The site on this putative HTH domain antitoxin from Thermoanaerobacteraceae posed a mixed chemical problem. Its helices and loops set acidic and basic side chains beside hydrophobic ones, so a binder had to cover nonpolar surface without leaving buried charges unpaired.

Target sequence: MTAGVFNMAKVTLELPDEVLPLVAEGQDPVPGLKRRLAVALYAEGALSMGSAALLAGMPYMDFWELVTGLGLGPRYTEQHYKEDVKALKELGLL

Starting nanobody, numbered sequentially rather than by an antibody scheme: DVQLQASGGGSVQAGGSLRLSCVASQNLSRYAGLGWYRQVPGSQRERVALILSGRTQYAGSVEGRFTISRDNAKNSIYLQMNNLKPEDSAVYYCRAISFFSYWGQGTQVTVSS

Every structure and effect described here was computed, and none was measured.

In the starting model, binder Y37, R47 and R95 surrounded target E65, with R95 also reaching D62. Binder L52 lay against target W64, T68 and G69. In CDR3, F99 packed on target R35, R36, V39, L66 and L70, and its backbone hydrogen-bonded to R35.

The first trial combined Q57→F in CDR2 with F100→Y in CDR3, and the predicted interaction was strengthened. Q57 had only grazed target W64, whereas F57 packed on W64 and E78. Y100 kept most of the old ring's packing, traded target V23 for Q27, and hydrogen-bonded to the backbone of target D28 and G32, presumably helped by its hydroxyl. Binder Y102 also gained a hydrogen bond to target E25. Either substitution could have been responsible, and the pair became the running best.

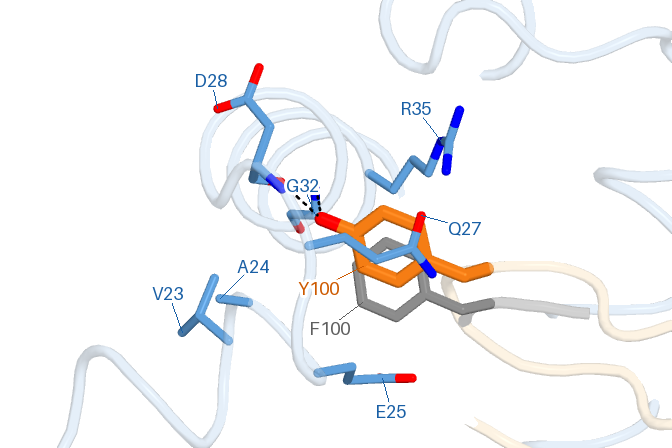
F100→Y, with the old side chain gray, the new one orange, and target residues including E25, D28 and G32 blue. Here and below, any dashes link polar atoms that lie close in one sampled model; the text counts only contacts that most of the models share.

On the next prediction, S53→R and F57→W, both in CDR2, would make binding weaker. The pose shifted. S53 had packed on target G69, but arginine only brushed T68 and L72 to P74, while W57 lost the packing on target W64 and E78. Binder A32 and L52 also left target G69. Despite new contacts elsewhere, the larger side chains seemed to fit poorly.

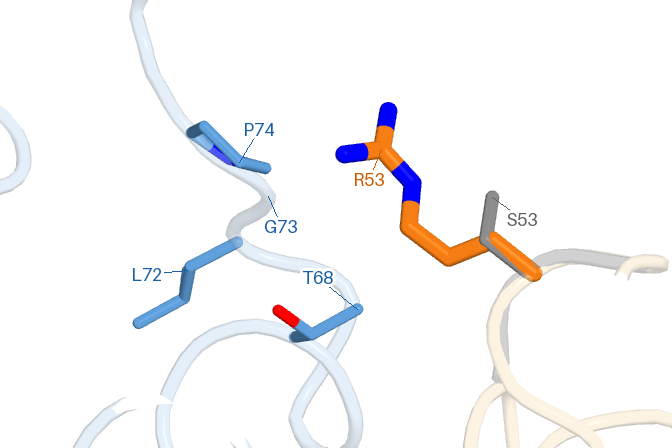
S53→R with target T68, L72, G73 and P74.

S98→G with Y100→F in CDR3, compared with the running best, was predicted to reduce affinity. Glycine gave up serine's hydrogen bond to target E25 and scarcely reached L66. F100 still packed on target V23 to E25 but lacked the bonds to the D28 and G32 backbone, which suggested a role for the hydroxyl without isolating it.

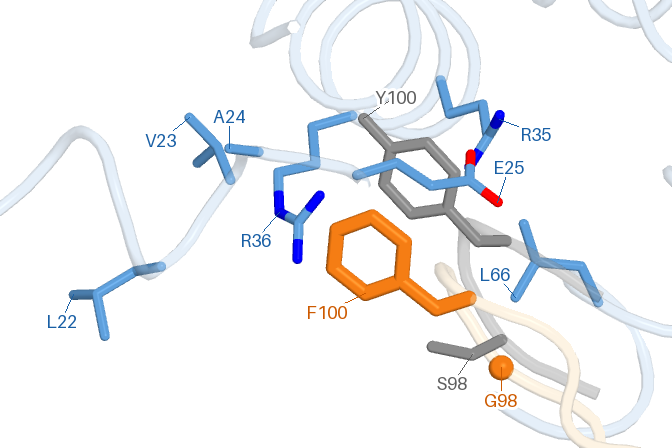
Y100→F and S98→G with target V23, A24, E25 and L66.

R95→I, S98→A and Y100→H, placed in the running best, shifted predicted binding very unfavorably. The variant could not be positioned reliably, so its new contacts were unknown. Isoleucine could not replace the salt bridges to target D62 and E65, alanine had no hydroxyl for E25, and histidine was probably too short for tyrosine's backbone bonds.

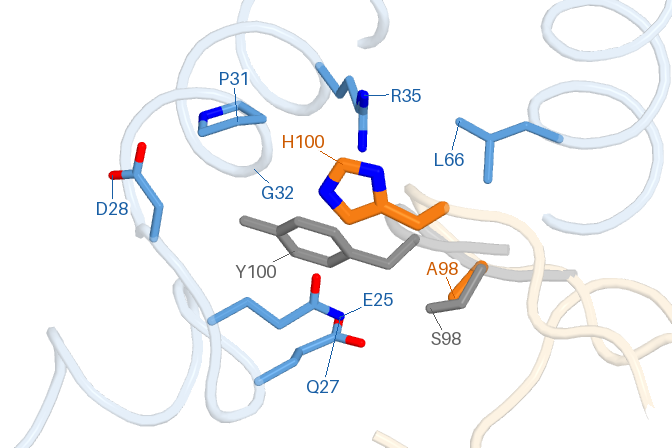
Y100→H and S98→A with target E25, D28 and G32.

In the variant with L52→K in CDR2 and Y102→D in CDR3, the modelled interaction was greatly weakened, with no dependable pose. Lysine brought a charge where leucine had packed on target W64, E65, T68 and G69. Aspartate replaced a hydrogen-bond partner of target E25 with a like charge, inviting repulsion.

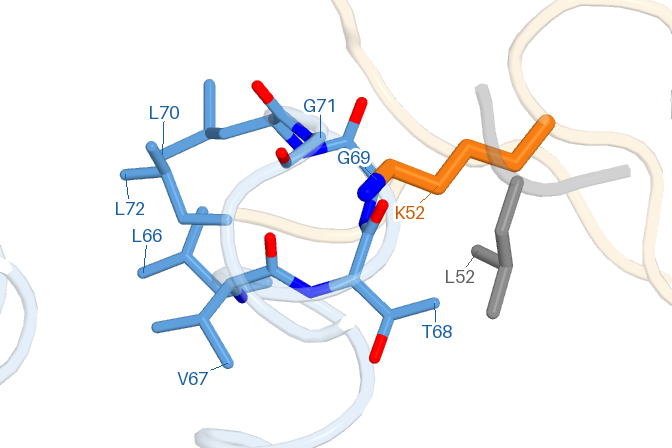
L52→K with target L66, T68 and G69.

R95→N with F99→T would, on this prediction, make binding far weaker. No convincing complex emerged. Neutral asparagine could not form salt bridges with target D62 and E65, and threonine was probably too small to span the surface that F99 had covered from target R35 to L70.

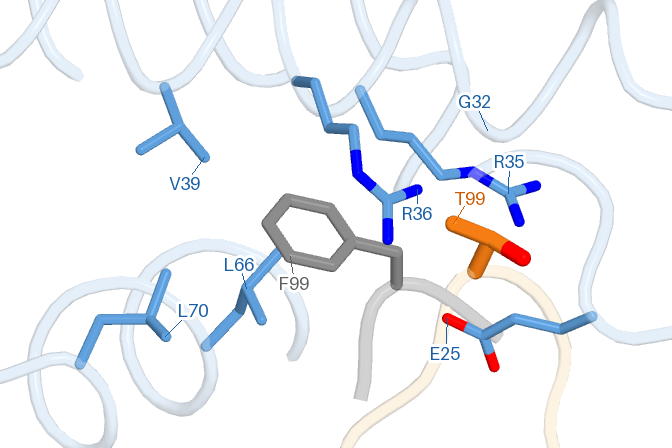
F99→T with target R35, R36, V39, L66 and L70.

S53→H, R95→N and Y100→W together were predicted to reduce affinity sharply, and the pose was uncertain. Besides removing the R95 salt bridges, they added bulk beside target G69 and replaced the tyrosine bonded to target D28 and G32 with a larger ring lacking its hydroxyl. The costs could not be separated.

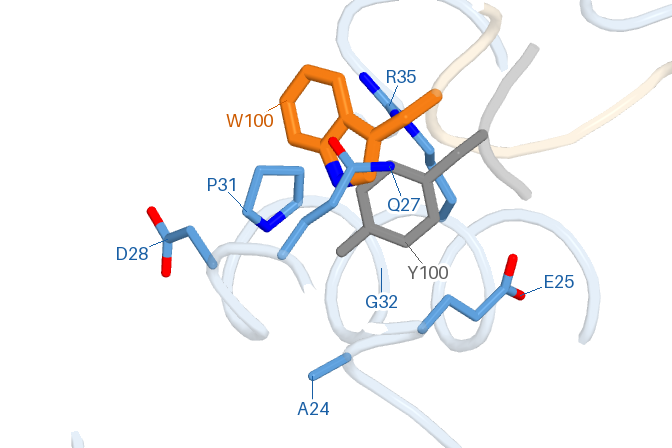
Y100→W with target E25, Q27, D28 and G32.

L52→G, R95→K and Y100→R moved predicted binding far in the unfavorable direction, again without a trustworthy pose. Glycine removed the side chain that had packed around target T68, and arginine replaced the ring against target A24 and G32. Lysine kept the charge facing target D62 and E65, but its adequacy could not be judged in this company.

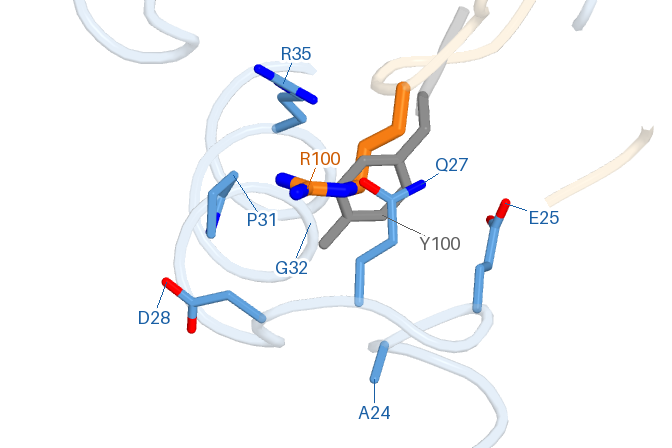
Y100→R with target A24, E25, D28 and G32.

With L50→Y and R55→Y in CDR2, the computed interaction was weakened. L50 had packed on target E65, which tyrosine hardly reached, while position 55 merely exchanged a glancing contact with target T77 for one with E78. The lost packing was a plausible cause. The running best still carried only Q57→F and F100→Y.

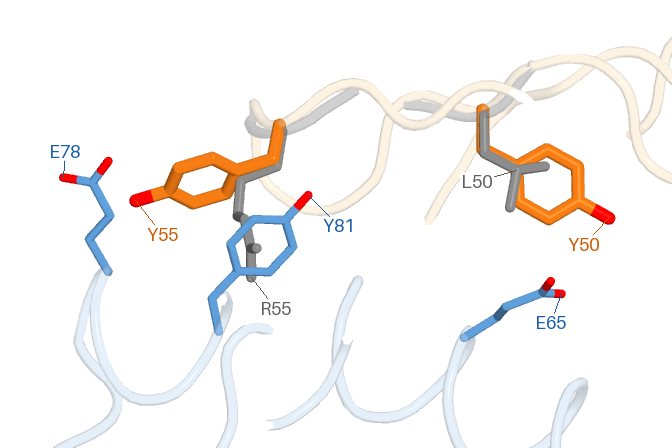
R55→Y and L50→Y with target E65, E78 and Y81.

G33→S in CDR1, with I97→L and S98→G in CDR3, was expected to make binding stronger. Glycine 33 had made no steady contact, whereas serine hydrogen-bonded to target E65, a natural partner for a hydroxyl. L97 extended isoleucine's packing on target E65 to D62. G98 again gave up the bond to target E25, so that bond was evidently dispensable here. Binder S53 and Y102 gained hydrogen bonds to the target's T68 backbone and Q27, respectively, although some packing on target G69 and L70 was lost. All three substitutions were carried forward, their separate contributions unresolved.

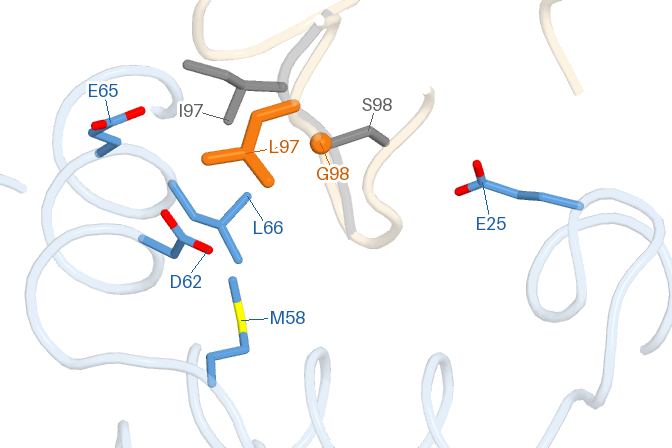
I97→L and S98→G with target E25, D62, E65 and L66.

L52→V and R55→Q in CDR2, compared with the new running best, were predicted to enhance affinity. Valine kept leucine's packing on target E65 and T68 but let go of W64, on which binder F57 now packed again. Binder S33 added packing on target E65, while S53 traded its hydrogen bond to T68 for packing. Neither residue at position 55 made steady contact. The smaller valine may have let its neighbors settle, but the contacts did not clearly explain the gain. Both substitutions were kept.

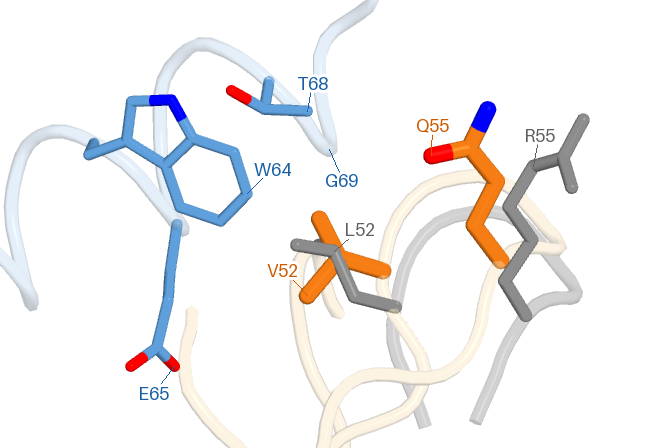
L52→V and R55→Q with target W64, E65, T68 and G69.

F99→E and Y100→T, introduced into this running best, shifted modelled binding very unfavorably and left the placement in doubt. Glutamate might have seemed suited to target R35 and R36, but F99 had packed against those arginines and L66, a role a carboxylate would fill poorly. Threonine could hardly match tyrosine's reach to the backbone of target V23, D28 and G32.

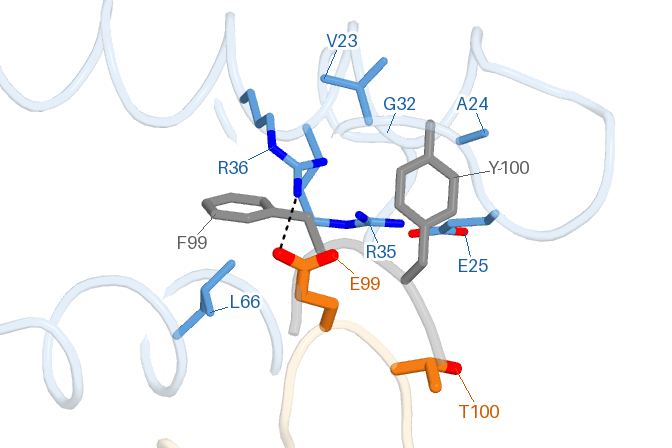
F99→E and Y100→T with target E25, G32, R35, R36 and L66.

In the S33→K and Y102→S variant, the predicted interaction was much weakened, and no reliable pose was found. Lysine complemented target E65 in charge but may have been too long for the space where serine had bonded and packed. Serine at 102 probably fell short of target E25.

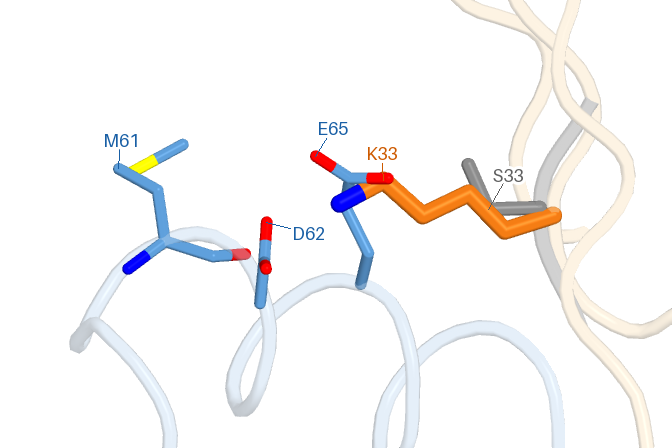
S33→K with target M61, D62 and E65.

On the following prediction, R95→P with F99→N would make binding far weaker. The binding mode was unresolved. Proline removed the salt bridge to target D62 and may have distorted the base of CDR3, while asparagine offered little nonpolar surface to target R35, R36 and L66.

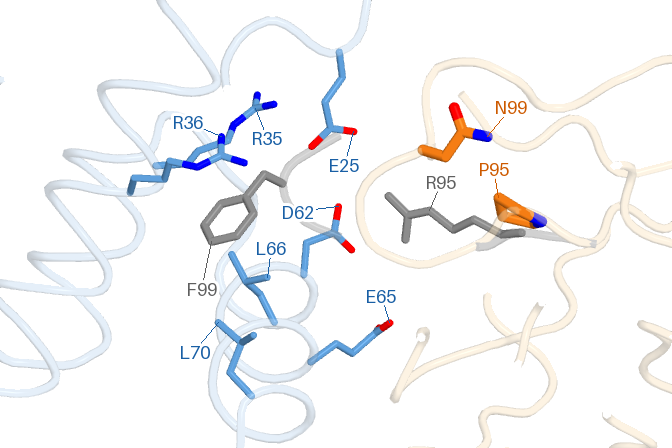
F99→N and R95→P with target R35, R36, D62 and L66.

A32→P in CDR1, with F57→Y and R95→S, was predicted to reduce affinity. Proline kept alanine's contacts with target L66 and G69 and added L70, and Y57 packed on target W64 as before. S95 made no steady contact, so the lost salt bridge to target D62 was the likeliest cost. A pose survived, however, showing that the modelled complex could form without R95.

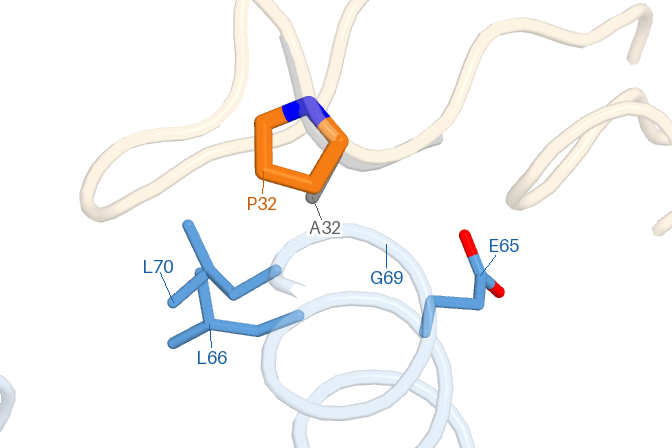
A32→P with target L66, G69 and L70.

S33→K, Y100→K and Y102→F shifted predicted binding strongly against the design, which had no credible pose. The lysines replaced the small partner of target E65 and the ring beside target A24 and G32, while phenylalanine lacked the hydroxyl that had probably bonded to target E25.

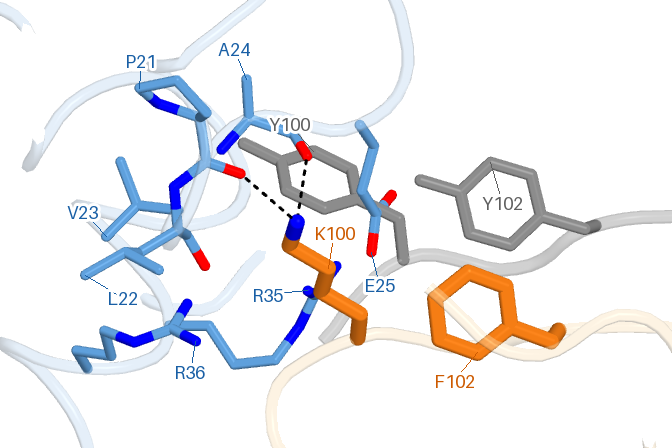
Y100→K and Y102→F with target A24, E25 and R35.

The best design overall came from the eleventh trial and carried G33→S, L52→V, R55→Q, Q57→F, I97→L, S98→G and F100→Y. Its interface was modelled with confidence, and its predicted binding was far better than that of the start.

Final sequence: DVQLQASGGGSVQAGGSLRLSCVASQNLSRYASLGWYRQVPGSQRERVALIVSGQTFYAGSVEGRFTISRDNAKNSIYLQMNNLKPEDSAVYYCRALGFYSYWGQGTQVTVSS

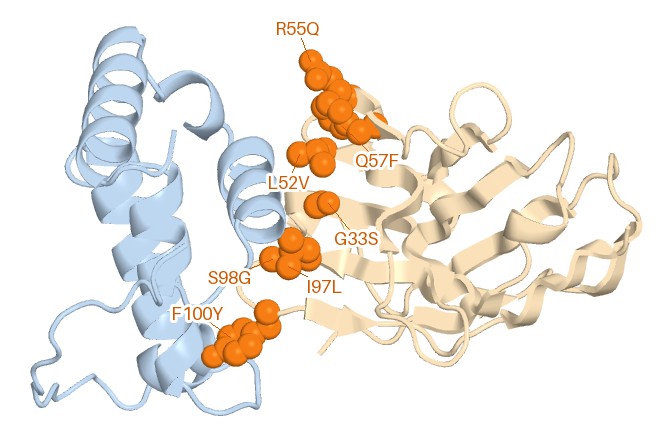
The final complex, with the target pale blue, the binder pale orange, and side chains that differ from the start as orange spheres.

The predictions favored a binder that met target D62 and E65 with arginines at 47 and 95, a small hydroxyl at 33, and leucines at 50 and 97. They favored phenylalanine at 99 against target R35, R36 and L66, tyrosine at 100 for the backbone of target V23, D28 and G32, and tyrosine at 102 for target E25. Near target T68 and G69, compact side chains at 32, 52 and 53 fitted, with phenylalanine at 57 covering target W64.

The changes to avoid appeared to be losing R95, replacing the rings at 99 and 100 with small or charged residues, enlarging 50 or 53, and putting lysine at 33 or 52. Because every trial combined substitutions, these preferences remained inferences about single positions.